# A minibinder on the helical face of a GntR regulator

The surface we are looking at is a helical face of a GntR-family transcriptional regulator from Roseobacteraceae. It mixes hydrophobic side chains with polar and charged ones, and a 68-residue minibinder lies across it.

Here is the target: MAQAAEKLTAASAIYAAIKSDLLRGIFPAGSRLSIKDLADRYETSVNPVREALSRLSAERIVDQREQRGFAVPVITDDDLRELVKTRCWMEDIALRESIANTDETYTLNIITAYHRLAHTQFLGSDGLPNTDWEDRHRMFHLALIANCGSSWLLSFCDHLMFQATRARYLAVTTQHHDNRLRNDEHEALMNAAIEGNADEASKLIDEHYRKTLSLVTRSY

And here is the starting binder: MNREKFKELRDLLEEFEKDENSKELTKKIVPLTLAVYDEARKEGDEEGFEELYELYEIFQELKEKRKR

Predicted starting complex, target first:
Amino acid sequence: MAQAAEKLTAASAIYAAIKSDLLRGIFPAGSRLSIKDLADRYETSVNPVREALSRLSAERIVDQREQRGFAVPVITDDDLRELVKTRCWMEDIALRESIANTDETYTLNIITAYHRLAHTQFLGSDGLPNTDWEDRHRMFHLALIANCGSSWLLSFCDHLMFQATRARYLAVTTQHHDNRLRNDEHEALMNAAIEGNADEASKLIDEHYRKTLSLVTRSY
Amino acid sequence: MNREKFKELRDLLEEFEKDENSKELTKKIVPLTLAVYDEARKEGDEEGFEELYELYEIFQELKEKRKR
């Protein structure tokens, strides 16, 4: 029993570690994810790494190509356009449903999530996006859609957010970034949601994601 | 910020911390918190808002622990 519980915990810990390292750009796009190298990196055996990578592959976070090899996906401009379109569809539904189901807890949770986000530095000391900022950013967007009435929709939106964060991360780390502009966009979203203005909130979220798309796509 | 309502909120949170009738206390705490927030926001009382934020964080932490 203890050994089986350790194996399940190890695979889940490795899953989270790989996901975090992918988000931070530790593994370059298109590079191979060697099970042996990852086992050495996370100081664990091969089986929990293989299990974690299989879970990530099923979630489309890593590619499983070649024989049984895993790789970091390359996200094309067309992939990003499709991702943003899907995010806009799903979060339009989720946001309108949340506002229709508004209550005082929903309102306060958005306010406090925005406050945490706005008081968090975007960049860490290593010049990469701060993981606390990314988590608080995720929590803010989840708070906006928290009352949509479907844990399935919440889970799907969260998954798409992870994919979009990877794309944004690459674009932002190559550019100078002004955190004040992001806070203004998030504040406007918060205000529209807590004031019950579903049309404005949906318009603002659509504009927010399409602005990110234009920043991360390379146009000639 | 409405200091009388803020004191009432603090008193309610002290009762909530004792884990007495959590559901009924939540029904009082949430709307009172929002009412105090609205007044602090209208007055531009940023110091009052920060005090309110810290108090609500305690409430959220207590609620999170009880879901376990």

At the outset, the binder's helix 2 rests on target Glu104, Leu108 and Ile111 and reaches Asn191. Helix 3 covers target Leu108, Thr112, His115 and Arg116. Every structure we see is generated by a model, and every effect on binding is predicted from those structures, not measured. We compare each mutant with the working design, the best one so far.

## Helix 1 and the contacts around target Glu104

We begin with E14A. Binder Glu14, in helix 1, has no steady contact with the target. The model predicts essentially unaltered binding. Alanine makes no steady contact either, and although binder Val30 picks up target Leu108, we keep the starting design.

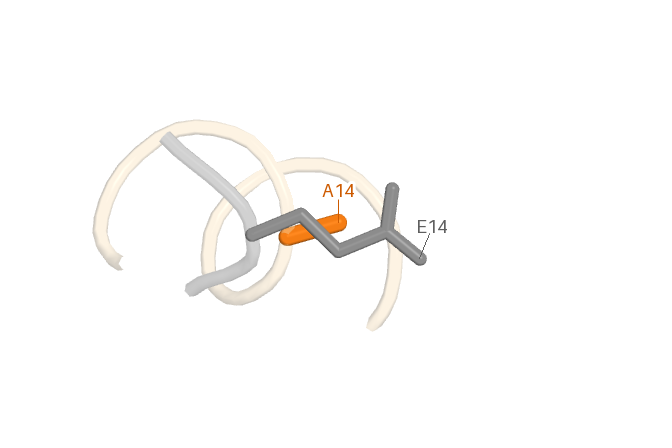
E14A, with no target residue near enough to draw; in these close-ups the old side chain is gray, the new one orange and target residues blue. Here and below, any dashes link polar atoms that lie close in one sampled model; the text counts only contacts that most of the models share.

Next is V30R, in helix 2, where the valine packs against target Glu104. If this edit is introduced, binding is expected to weaken. The model cannot place the mutant with confidence. Arginine beside glutamate looks attractive on paper, but a long, charged side chain may fit poorly where a compact one sat.

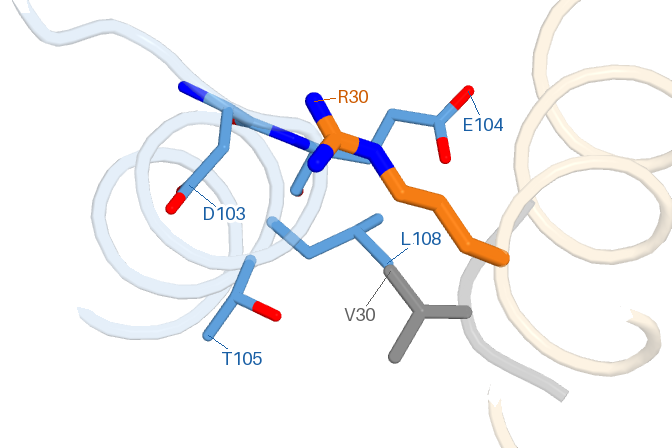
V30R laid onto the earlier pose, with target Asp103, Glu104, Thr105 and Leu108.

One turn along, we have L34F. Binder Leu34 lies against target Glu104 and Leu108. In this binder, the edit boosts predicted binding. Phenylalanine keeps both contacts and adds target Thr107, while binder Pro31 lets go of Glu104. The ring plausibly covers more of this patch, and L34F enters the working design.

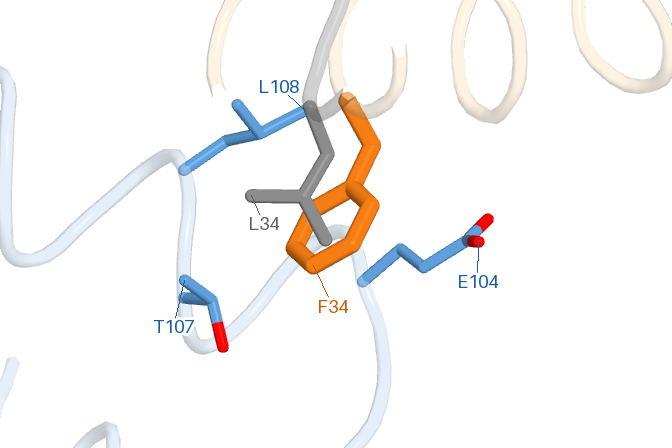
L34F beside target Glu104, Thr107 and Leu108.

## Around target Leu108, Asn109 and Thr112

Now consider Y56F+E57D, in helix 3. Binder Tyr56 packs on target Leu108 and Thr112 and hydrogen-bonds to Asn109, while binder Glu57 now only grazes target Arg116. The model's verdict is greatly impaired binding, with no reliable pose. One edit removes a hydroxyl and the other shortens an acidic side chain, and we cannot tell which matters.

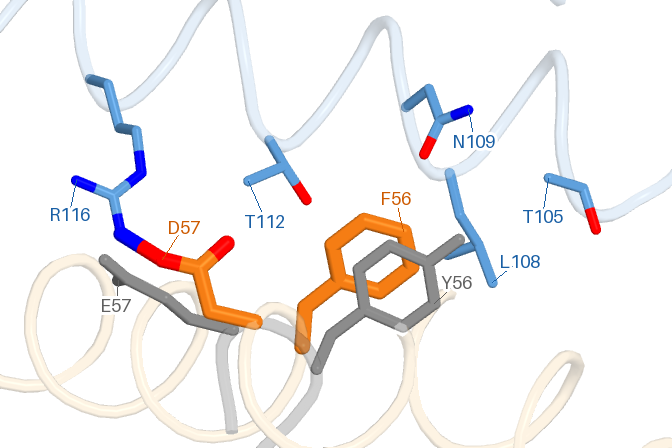
Y56F+E57D with target Leu108, Asn109, Thr112 and Arg116.

We try V30R on the Phe34 background, where binder Val30 still touches target Glu104. With arginine here, binding is predicted to weaken sharply. Again the placement is uncertain, so the neighboring phenylalanine does not seem to make room for it.

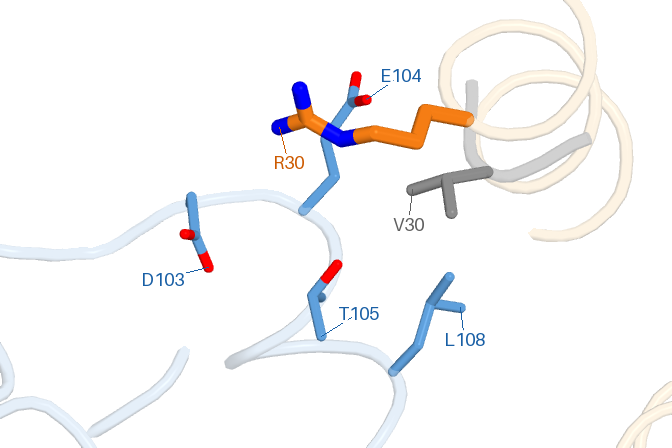
V30R superimposed on the earlier pose, near target Asp103, Glu104, Thr105 and Leu108.

Take Y56F+Q60S. Binder Tyr56 touches target Leu108, Asn109 and Thr112, and binder Gln60 hydrogen-bonds to target Asn109 and Arg116. The pair greatly reduces predicted binding, and no dependable pose emerges. Weakening both polar links to Asn109 at once could be the cost, though neither edit is tested alone.

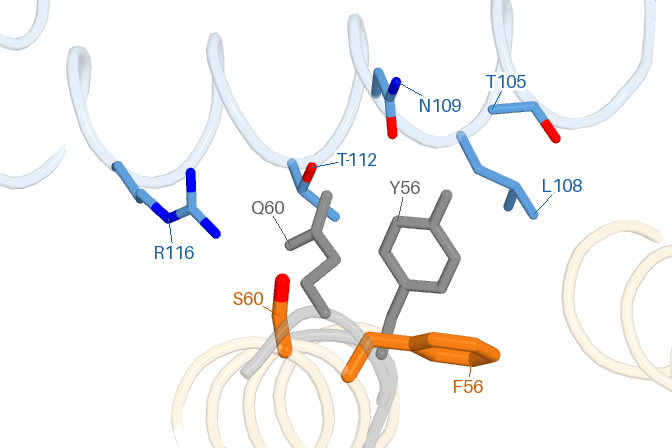
Y56F+Q60S laid onto the earlier pose, with target Leu108, Asn109, Thr112 and Arg116.

T33V+E57W spans both helices. Binder Thr33 sits against target Leu108, and binder Glu57 brushes target Arg116. The model returns severely impaired binding and cannot settle on a pose. Valine is close to threonine in size, whereas tryptophan swaps charge for bulk. That makes the tryptophan a suspect, but no more.

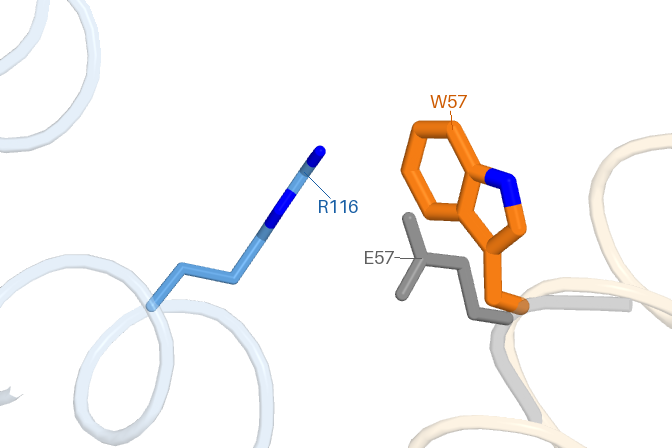
The E57W edit beside target Arg116.

Y56N changes only the binder tyrosine that covers target Leu108 and Thr112 and bonds to Asn109. If we introduce it, binding is expected to weaken. Asparagine hydrogen-bonds to target Asn109 and Thr112 but leaves Leu108. The binder shifts: its Tyr37 gains target His115, while its Glu50 and Tyr53 lose that residue. Hydrogen bonds apparently do not make up for hydrophobic cover here, and the working design still carries only L34F.

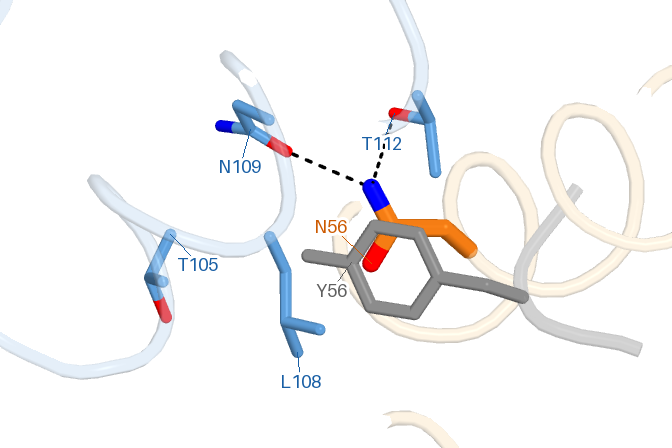
Y56N among target Thr105, Leu108, Asn109 and Thr112.

## Helix 3, target His115 and the neighboring contacts

We come to F49L. Binder Phe49 touched target His115 at the start but has no steady contact in the working design. This edit improves predicted binding. Leucine has no steady contact either, and target Thr112 trades binder Tyr53 for binder Glu57. The contacts do not really explain the gain. We carry F49L forward alongside L34F.

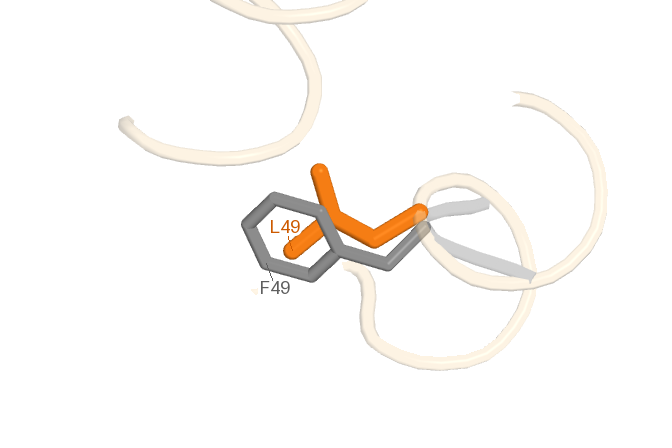
F49L, with no target residue close enough to be drawn.

In V30R+Y53V, we replace the binder valine on target Glu104 and the binder tyrosine on target Ile111 and His115. The model predicts much poorer binding. Arg30 hydrogen-bonds to target Thr105 and packs on Leu108, and Val53 touches target Thr112, His115 and Arg116. Meanwhile binder Phe34 loses target Glu104. New contacts need not mean a better interface, and since V30R is unfavorable alone, we cannot size the effect of Y53V.

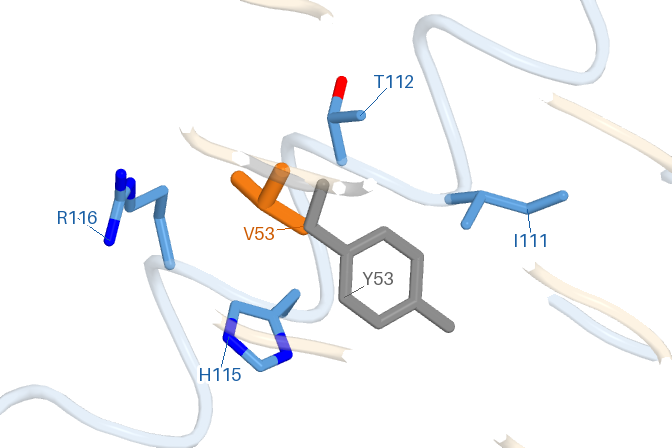
The Y53V edit with target Ile111, Thr112, His115 and Arg116.

V30R+Y56N combines two edits we have met separately. Binder Val30 rests on target Glu104, and binder Tyr56 on target Leu108, Asn109 and Thr112. With both replaced, binding is expected to fall steeply. Arg30 hardly reaches target Thr105, and Asn56 bonds to target Asn109 and Thr112. The pose moves, taking binder Phe34 off target Thr107 and Leu108 and binder Tyr37 off Ile111. A new salt bridge from binder Glu57 to target Arg136 seems too little to repay that lost packing.

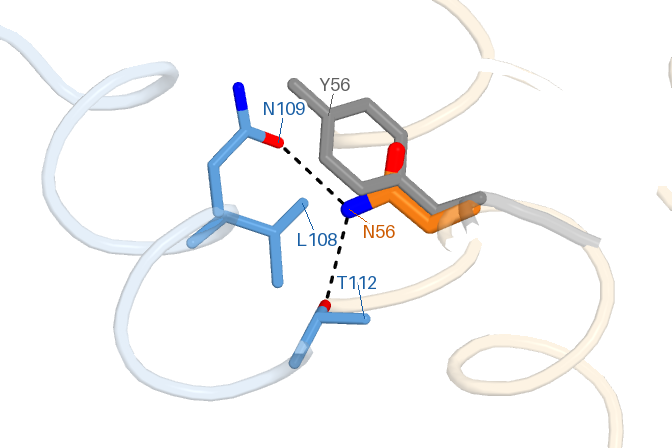
The Y56N edit with target Leu108, Asn109 and Thr112, the old binder laid onto the new pose.

Next comes Y53V+F59Q. Binder Tyr53 lies on target Ile111 and His115, while binder Phe59 has no steady target contact. In this binder, the pair strongly reduces predicted binding and leaves the pose uncertain. Removing two aromatic rings could cost interface packing, support within the binder, or both.

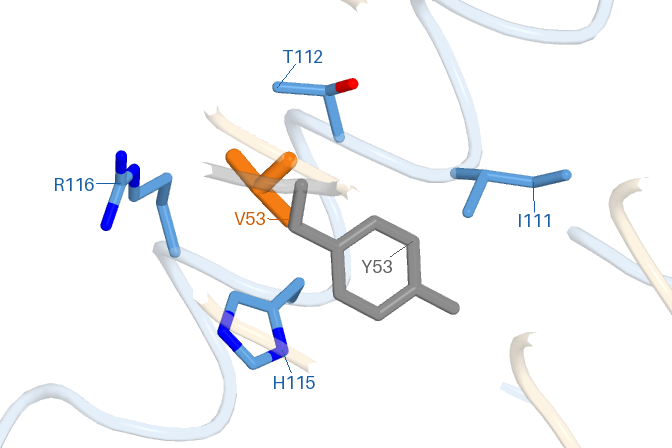
The Y53V edit facing target Ile111, Thr112, His115 and Arg116.

Then we have E50R+Q60Y. Binder Glu50 hydrogen-bonds to target His115, and binder Gln60 to target Asn109 and Arg116. The computed result is greatly impaired binding. Arg50 scarcely meets His115, and Tyr60 only packs against Asn109, although binder Glu61 gains a salt bridge to Arg116. The lost hydrogen bonds or the added bulk may be responsible. The working design remains L34F+F49L.

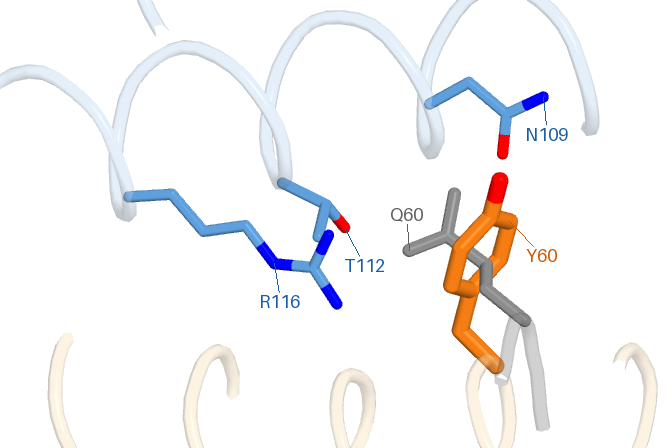
The Q60Y edit beside target Asn109, Thr112 and Arg116.

## The target Leu108 patch and its surroundings

F34L+Y56L restores the original residue at one position and changes another. Binder Phe34 covers target Glu104, Thr107 and Leu108, and binder Tyr56 covers Leu108 and Thr112 while bonding to Asn109. If both edits are introduced, binding is expected to improve. Leu34 keeps the phenylalanine's partners, and Leu56 holds Leu108 and Thr112 without the hydrogen bond. The binder shifts, bringing its Val30 onto target Leu108 and its Tyr37 onto His115, which binder Glu50 releases.

The two leucines may let the helices settle better together, though we cannot credit either alone. We do learn that position 56 can do without a bond to Asn109. Both edits enter the working design.

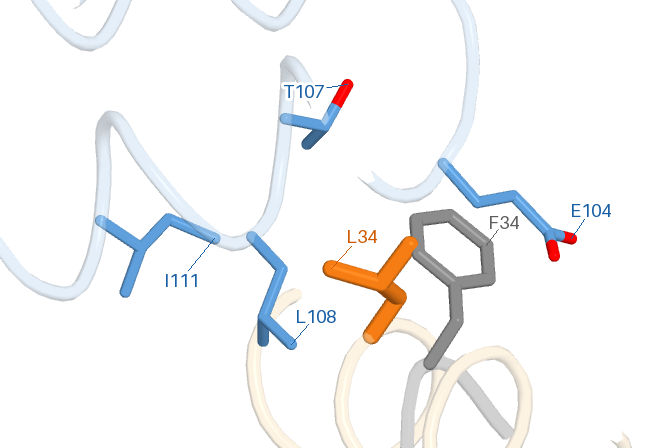
The F34L edit with target Glu104, Thr107, Leu108 and Ile111.

Now take Q60V. In this pose, binder Gln60 hydrogen-bonds to target Asn109 and Thr112 and packs on the latter. The edit leaves predicted binding about the same. Valine keeps only the packing. Binder Arg41 gains target Ile194 and Glu195, while binder Thr33 and Phe59 lose Leu108. The glutamine's hydrogen bonds appear dispensable in this setting, but with no gain we retain it.

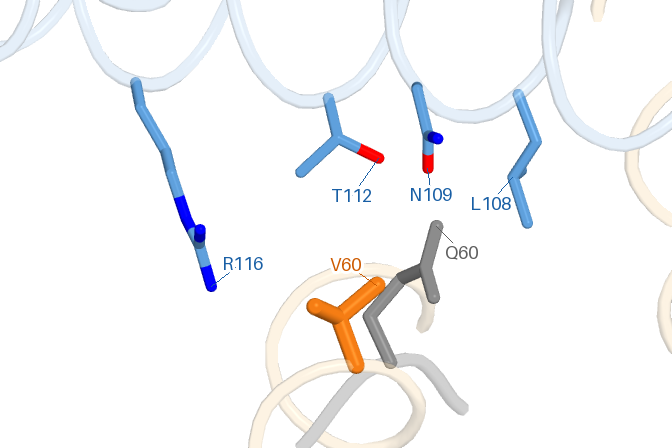
Q60V near target Leu108, Asn109, Thr112 and Arg116.

E39L alters a helix 2 glutamate with no steady target contact. The model predicts impaired binding. Leucine makes no steady contact either, yet binder Leu56 loses target Thr112 and binder Gln60 loses its bond to Asn109. The effect looks indirect, and the contacts do not reveal its cause. We keep Glu39.

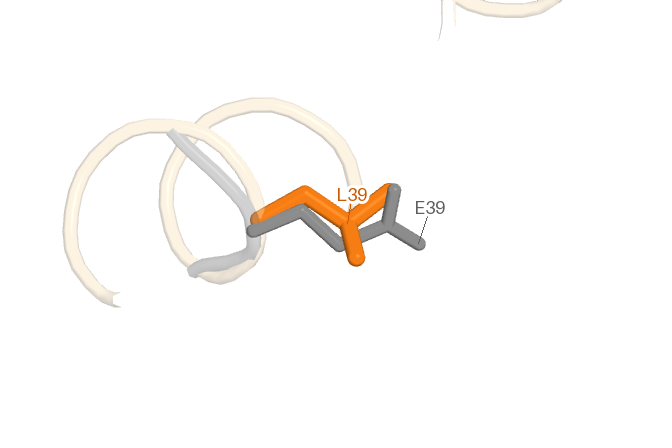
E39L, with no target residue within drawing range.

## The whole interface

The best design is the F34L+Y56L mutant, which differs from the start only by F49L+Y56L. It has a confidently modelled interface and is predicted to bind far better than the starting binder.

Its sequence is: MNREKFKELRDLLEEFEKDENSKELTKKIVPLTLAVYDEARKEGDEEGLEELYELLEIFQELKEKRKR

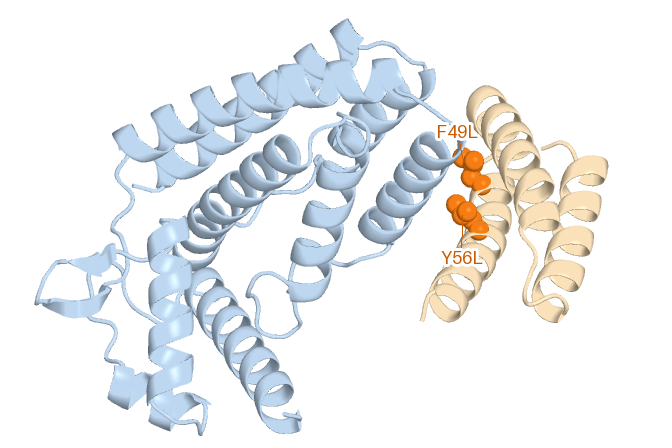
The final complex, with the target pale blue, the binder pale orange and side chains that differ from the start as orange spheres.

So what does this target want? The predictions favor hydrophobic cover around its Leu108, supplied by binder Val30, Thr33, Leu34, Leu56 and Phe59. They favor compact valine over arginine at 30. Position 34 takes leucine or phenylalanine, depending on its neighbors, and the best combination pairs leucines at 34 and 56. Leucine is also preferred at 49, for reasons that remain unclear.

Farther along, the favored design lays binder Tyr37 on target Ile111 and His115, and binder Tyr53 on His115, Arg116 and His119. Polar partners complete the interface: binder Arg41 pairs with target Glu195, binder Glu50 with His119, and binder Glu57 and Glu64 with Arg116. Position 60 accepts glutamine or valine against target Thr112.

The predictions argue against arginine at 30, asparagine at 56 and leucine at 39. They also caution against shrinking Tyr53, replacing Glu50 or Glu57, or putting phenylalanine at 56, though those edits appear only in pairs. Above all, they favor keeping the packing around target Leu108 over trading it for extra hydrogen bonds.